A tryptophan on a strand of the target, a bacterial transcriptional regulator, was the most distinctive residue of a site that also took in both ends of its chain. A 94-residue minibinder met this site mainly through helices 1 and 4.

Target sequence: MYETSIFTKLLRNYLSDEEYCGLQTYLLQKPDAGDLIKGSGGVRKVRWASAGTGKSGGLRVIYYWKKSDHEIWMLTLYSKSERASIPGHTLKQIAEAIKNG

Starting binder: SKYTKAERDIRLNLIVELILLKLRKPLKKGNYKKAKKIIKKQLKEHKKELIKDFGFSEKDFEKIEEILDNPEAFKKLIAIAKSILKKDFGVDFN

Predicted complex (target, then binder):
């Protein structure tokens, strides 16, 4: 499992090590759990609890599953309250670079 | 601007990560001329967005070009890029 530097930096604001271990285990077992982002070339978004049991607005975890190599690439994350929108064309370029490299 | 600070930070870092990902193959092969060409192409392709959305100036691009054209500065930039690629993506540069 690979992490971008931005993912690692943001992760510290939202998840404990134990909570992140749960996310990693979940995606390793169900790499297709996240919804495909339209126009992204296969990048996925999965919702995840950010704090406390079942009461948060949640996180959005942006990742790419490279099936051919059995790799999960953690690209970025943001909370629901941040309302971040990442252009699908940027994600598509990243997915193509991962796939072709 | 039409983006929040958080959106801008994420988008800028994803552009940087994209450039680094495109450098994997040429850097593994030691093709530093191709690496420089890729960096210049990516800067050109994103220039309008970097100025409009991220506060870059023409002088910033001139400074970047000076780094790319200075052999010692370019060598340091490549060392940094290799370090990040190894750390983030496990790329081996043997």
């Amino acid at each position: 499992m690979y992490e971008t530097s931005i993912f690692t930096k943001l992760l510290r604001n939202y998840l404990s090590d134990e909570e992140y271990c749960g996310l990693q285990t979940y995606l390793l077992q169900k790499p297709d759990a996240g919804d495909l982002i339209k126009g992204s070339g296969g990048v996925r978004k999965v919702r995840w609890a950010s704090a406390g049991t079942g009461k948060s607005g949640g996180l959005r975890v942006i990742y790419y599953w490279k099936k051919s190599d059995h790799e999960i690439w953690m690209l970025t994350l943001y909370s629901k309250s941040e309302r971040a929108s990442i252009p699908g064309h940027t994600l598509k370029q990243i997915a193509e670079a991962i796939k072709n490299g | 601007s039409k983006y929040t600070k958080a959106e801008r930070d994420i988008r800028l870092n994803l552009i940087v990560e994209l450039i680094l990902l495109k450098l994997r193959k040429p850097l593994k092969k030691g093709n530093y001329k191709k690496a420089k060409k890729i960096i210049k192409k990516q800067l050109k392709e994103h220039k309008k967005e970097l100025i409009k959305d991220f506060g870059f100036s023409e002088k910033d691009f001139e400074k970047i070009e000076e780094i790319l054209d200075n052999p010692e500065a370019f060598k340091k930039l490549i060392a940094i890029a290799k370090s990040i690629l190894k750390k983030d993506f496990g790329v081996d540069f043997n």

All structures and binding outcomes described here were computed rather than measured. Each design was made from, and compared with, the best binder so far, called the template.

## Design 1: N13V and R24M

For N13V with R24M, much weaker binding was computed. In the template, binder N13 rested against target I6, while R24 touched target G101 and hydrogen-bonded to the backbone of A97. Methionine's side chain cannot donate such a bond, but no reliable complex emerged to show which substitution did the harm.

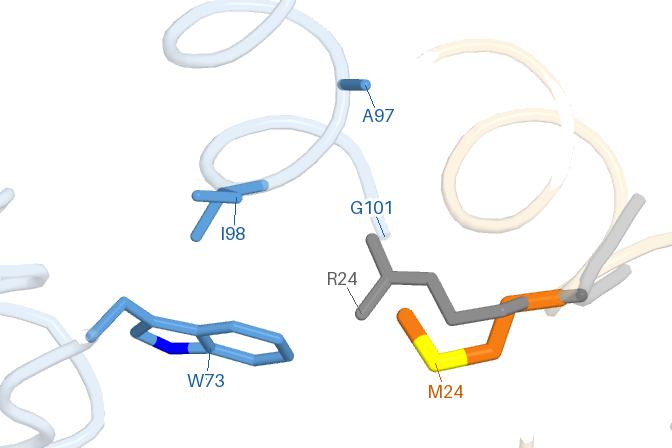
R24M, with the old side chain in gray, the new in orange, and target W73, A97, I98 and G101 in blue. Only one of the repeated predictions is pictured each time, with dashes for its possible hydrogen bonds; the description keeps to bonds found in a majority of the models.

## Design 2: A6Y, E17N and R24L

As a result of A6Y, E17N and R24L, much predicted affinity was lost. Binder A6 had only grazed target E82, whereas E17 and R24 had bonded to the target backbone at S5 and A97. Disturbing both anchors may have been costly, although the binder could not be placed with confidence.

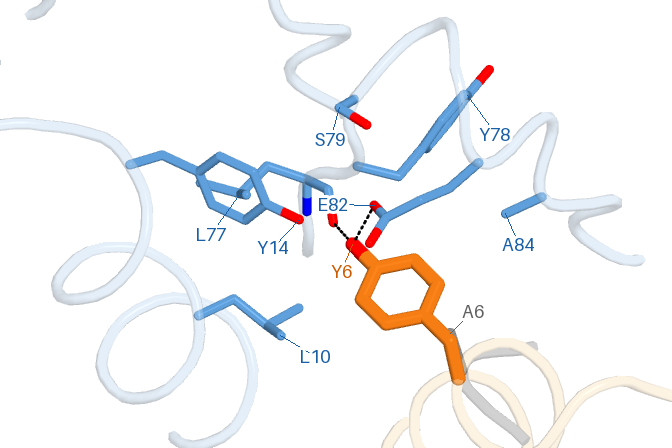
A6Y among target L10, Y14, Y78, E82 and A84.

## Design 3: A6N and L18I

The predicted consequence of A6N and L18I was weakened binding. Binder N6 found no stable partner, and I18 kept leucine's contacts with target Q93 and I94. Elsewhere, binder I10 gained target I6 and binder L21 lost target I98, suggesting a shift in the packing of helix 1.

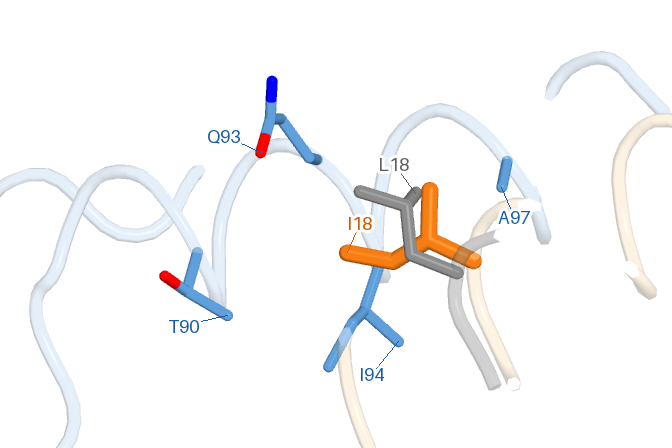
L18I beside target T90, Q93, I94 and A97.

## Design 4: R24V and D88E

With R24V and D88E present, modelled binding appeared greatly diminished, and the pose was uncertain. Binder D88, in helix 4, had bonded to both backbone and side chain of target S5, a geometry that longer glutamate might not reproduce. Valine could not replace arginine's bond to target A97.

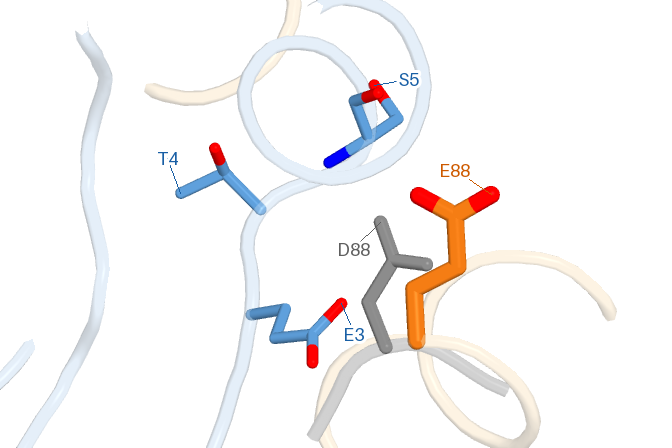
D88E beside target E3, T4 and S5.

## Design 5: L14M, L21V and F89I

Far weaker binding was computed for L14M, L21V and F89I. Binder L14 had covered target I86 and I94, while L21 and F89 both leaned on the target tryptophan, W73. Smaller side chains plausibly left that ring poorly covered, but there was no dependable structure to confirm it.

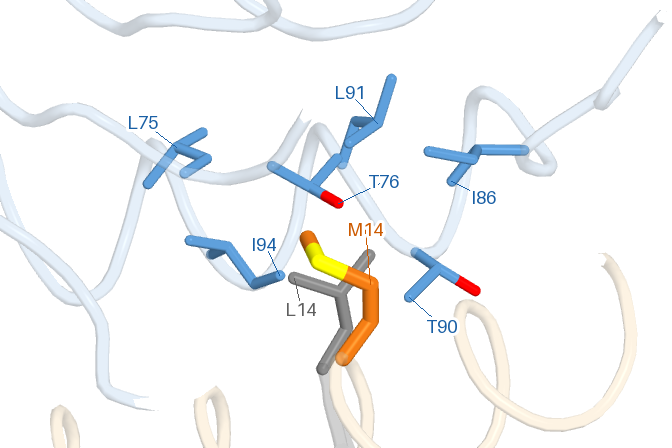
L14M among target L75, T76, I86, L91 and I94.

## Design 6: H46F

H46F resulted in a loss of predicted affinity. At this position in binder helix 2, histidine and phenylalanine alike only brushed target Q93, so the contacts did not explain the loss.

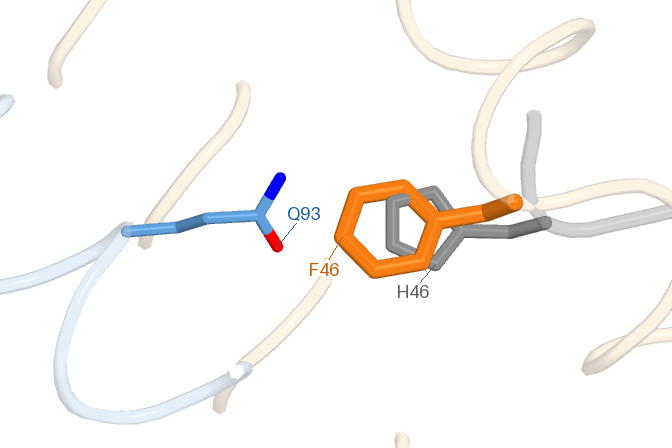
H46F beside target Q93.

## Design 7: R24G

The consequence of R24G was greatly weakened predicted binding, without a credible pose. Glycine removed the side chain that had reached target A97 and G101, and it also tends to destabilize helices. Either effect could have contributed, but the poor designs carrying methionine, leucine or valine here were consistent with a need for arginine itself.

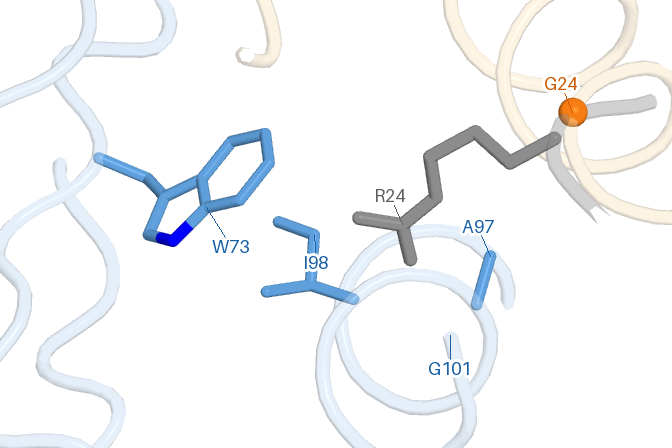
R24G near target W73, A97, I98 and G101.

## Design 8: I10Y, L14M and G90V

In the presence of I10Y, L14M and G90V, modelled binding appeared sharply diminished. Binder I10 had nestled against target L10, T76 and I86, with L14 alongside, and loop residue G90 had skimmed target Y2. Tyrosine may have crowded the patch, or valine strained the loop; the uncertain complex left this open.

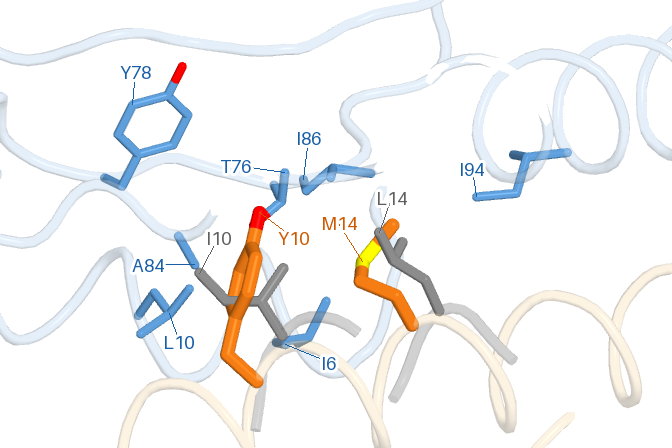
I10Y and L14M among target I6, L10, T76, I86 and I94.

## Design 9: A6F

Tighter binding was computed for A6F. Where alanine had hardly reached target E82, the ring lay against target L10, Y78, E82 and A84. Burying this largely nonpolar surface apparently outweighed the contacts that binder L14 lost with target I86, and K25 with target G101. This design became the template.

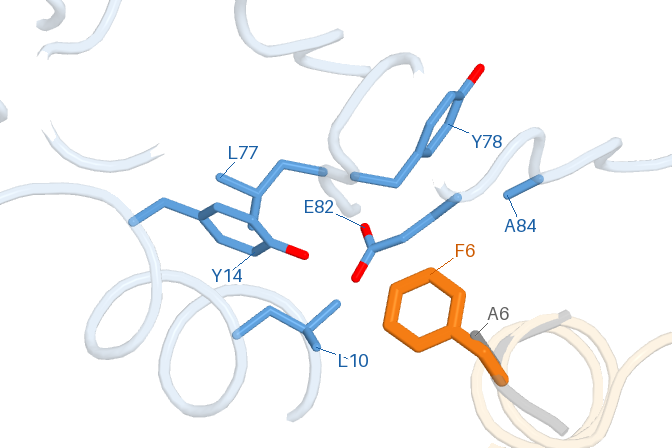
A6F among target L10, Y78, E82 and A84.

## Design 10: F6S

As a result of F6S, predicted affinity was lost. Small, polar serine kept none of the ring's contacts. Binder R24 gained a backbone bond to target I98 and K25 recovered target G101, but these evidently did not compensate.

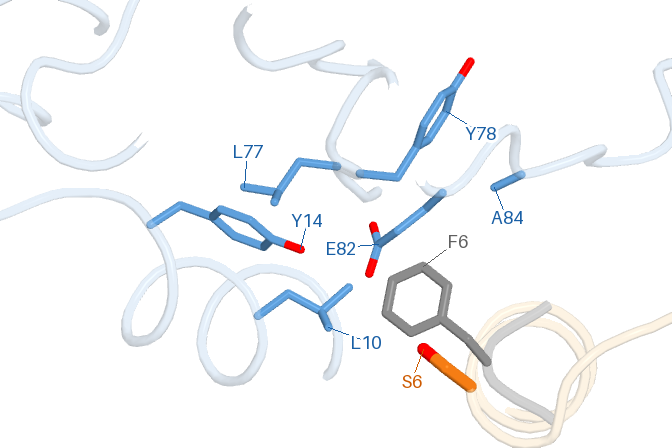
F6S among target L10, Y78, E82 and A84.

## Design 11: F89P

F89P led to greatly weakened predicted binding. Phenylalanine had contacted target Y2, T4 and W73, whereas proline held nothing steadily. Binder D88 also lost target T4, and R24 lost target A97 and G101, although L14 regained target I86. Removing the ring, and perhaps distorting helix 4, seemed to loosen the surrounding interface.

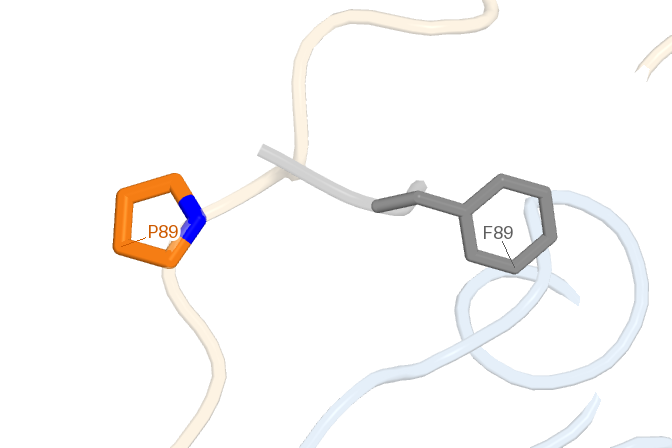
F89P, with the old binder laid onto the new pose and no target residue close enough to draw.

## Design 12: F6Y and E7Y

With F6Y and E7Y, modelled binding appeared much diminished, and no trustworthy pose remained. Binder E7 had touched target A84 and bonded to the backbone of S85. Losing that bond or accommodating a hydroxyl at binder position 6 could have been responsible, since neither tyrosine was tried alone.

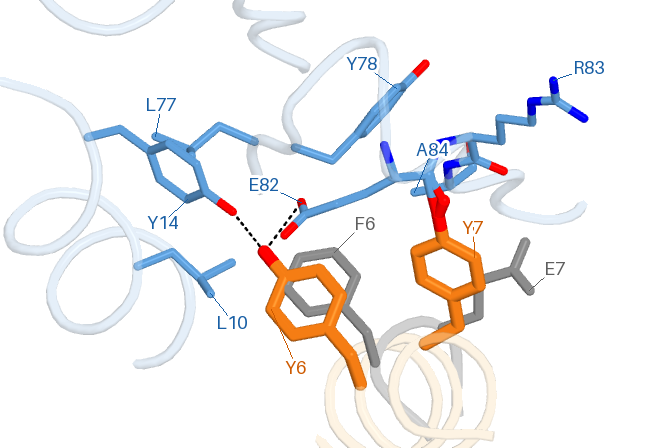
F6Y and E7Y near target L10, Y78, E82, R83 and A84.

## Design 13: E7K, L18D and D88Y

Much weaker binding was computed for E7K, L18D and D88Y. These replaced the acidic partners of target S85 and S5, and put a charge where leucine had met target Q93 and I94. Each was a plausible liability, but the new contacts could not be established.

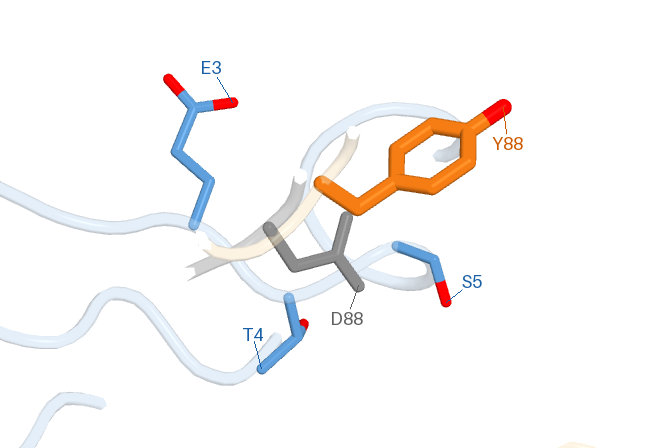
D88Y beside target E3, T4 and S5.

## Design 14: L21I and H46F

Through L21I and H46F, predicted affinity was gained. In the template, binder L21 touched target W73 and A97; isoleucine reached I98 as well. Nearby, binder K22, R24 and K25 picked up target A97, W73 and G101, respectively. F46 still only brushed target Q93 and had been unfavorable alone on an earlier template, so the differently branched isoleucine was the likelier contributor, though it was never isolated. Both substitutions were carried forward.

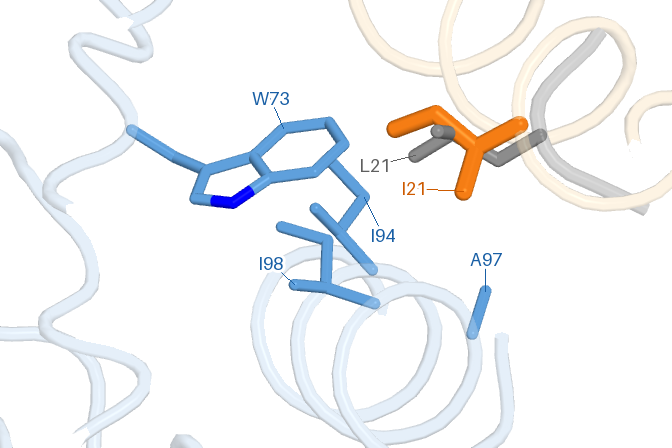
L21I among target W73, I94, A97 and I98.

## Design 15: E17D, K86E and D88H

The predicted consequence of E17D, K86E and D88H was roughly preserved binding. Shorter D17 kept glutamate's contacts and added a bond to the side chain of target S5. Binder H88 exchanged aspartate's bonds with S5 for bonds to target T8 and the backbone of E3. Binder position 86 had no lasting contact either way, while L14 gained target I6 and F89 lost target Y2. The template stayed unchanged.

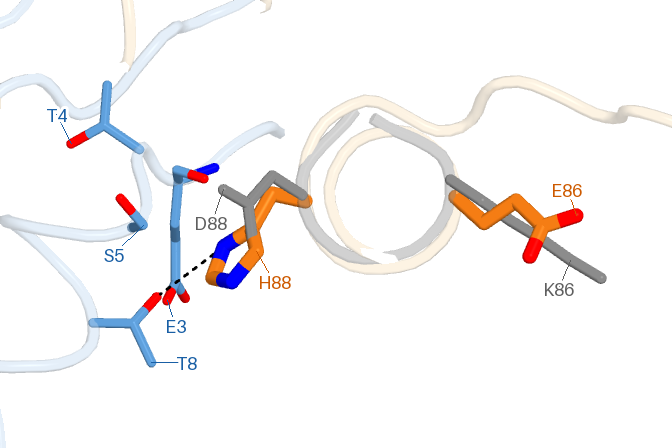
D88H and K86E with target E3, T4, S5 and T8.

## Design 16: E17D, F54L and D88H

In the presence of E17D, F54L and D88H, modelled binding appeared enhanced. Binder D17 again added a bond to target S5, and H88 bonded to the backbone of target E3. Binder E7 and R11 gained bonds to target S85, while I10 lost target I86. Binder loop position 54 had no stable contact before or after, so the advantage over design 15 may have come indirectly from F54L or from retaining K86. All three substitutions entered the template.

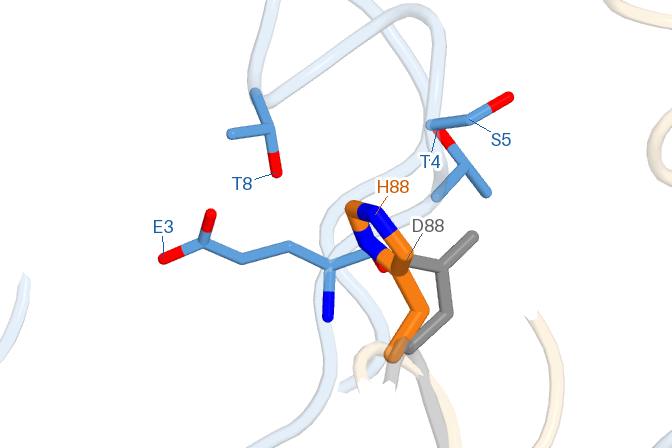
D88H beside target E3, T4, S5 and T8.

## Design 17: F89H

Weaker binding was computed for F89H. The smaller, more polar ring kept target W73 but lost T4. Binder H88 and R24 also lost their backbone bonds to target E3 and A97, suggesting, as proline had, that phenylalanine helped seat its neighbors.

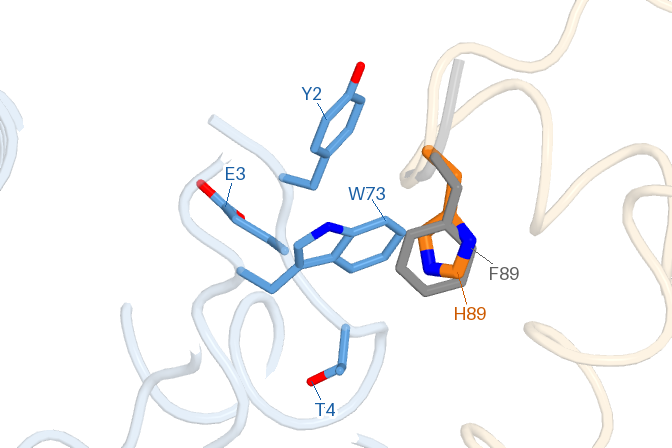
F89H among target Y2, E3, T4 and W73.

## Design 18: D9P and R11K

D9P and R11K resulted in a large loss of predicted affinity. Proline removed binder D9's salt bridge to target K9, and binder K11 kept target P87 but lost arginine's bond to S85. Binder F6 also left target Y78 and A84, and I10 left target T76, as might follow if proline distorted helix 1.

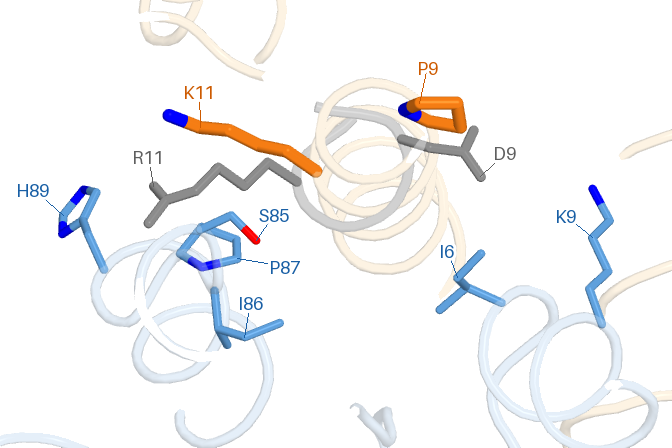
R11K and D9P near target I6, K9, S85 and P87.

## Design 19: F6R

F6R left predicted binding about the same. Arginine traded the ring's packing for a hydrogen bond to target Y14 and a salt bridge with E82. Binder E7 gave up its bonds to target S85 and paired with R83. Polar contacts apparently could stand in for nonpolar ones here, given enough reach. The template kept F6.

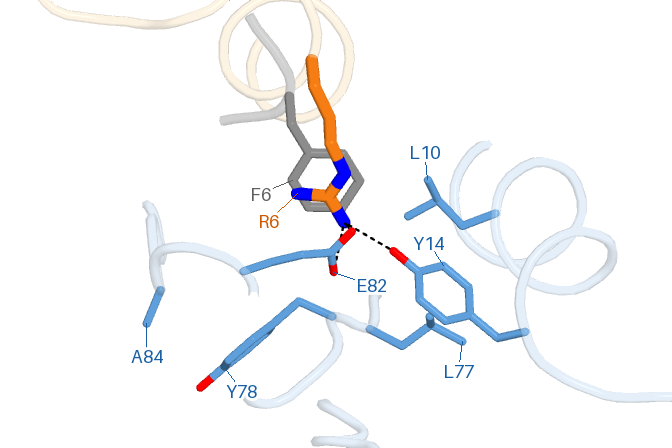
F6R among target L10, Y14, Y78 and E82.

## The best design and what the target favored

Design 16 was best overall, carrying A6F, E17D, L21I, H46F, F54L and D88H. Its modelled interface was confident, and its predicted binding far exceeded that of the starting binder.

Final sequence: SKYTKFERDIRLNLIVDLILIKLRKPLKKGNYKKAKKIIKKQLKEFKKELIKDLGFSEKDFEKIEEILDNPEAFKKLIAIAKSILKKHFGVDFN

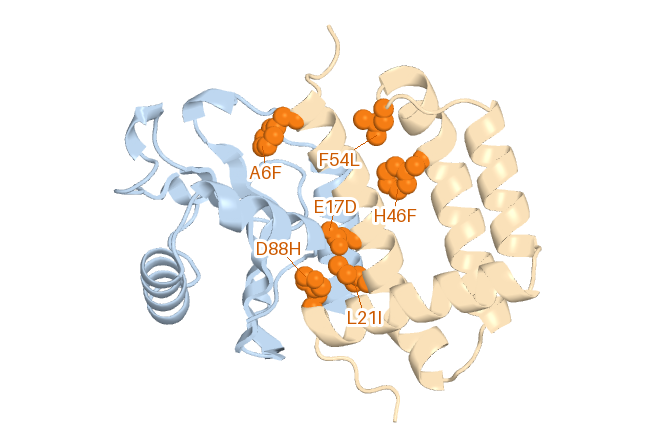
The whole final complex, with the target pale blue, the binder pale orange and side chains differing from the start as orange spheres.

The predictions favored a nonpolar stripe along binder helix 1: F6 against target L10 and Y78, I10 against target L10 and T76, L14 and L18 against target I94, and I21 against target W73, A97 and I98. Arginine served about equally at binder position 6. Around the target tryptophan, they favored phenylalanine at binder position 89 and arginine at 24, which also bonded to the backbone of target A97.

Polar partners completed the preferred interface: binder D17 and H88 at the target's N-terminal segment, E7 and R11 at target S85, and D9 opposite target K9. The predictions disfavored small polar residues at binder position 6, replacement of R24 or F89, and designs with proline in a contacting helix.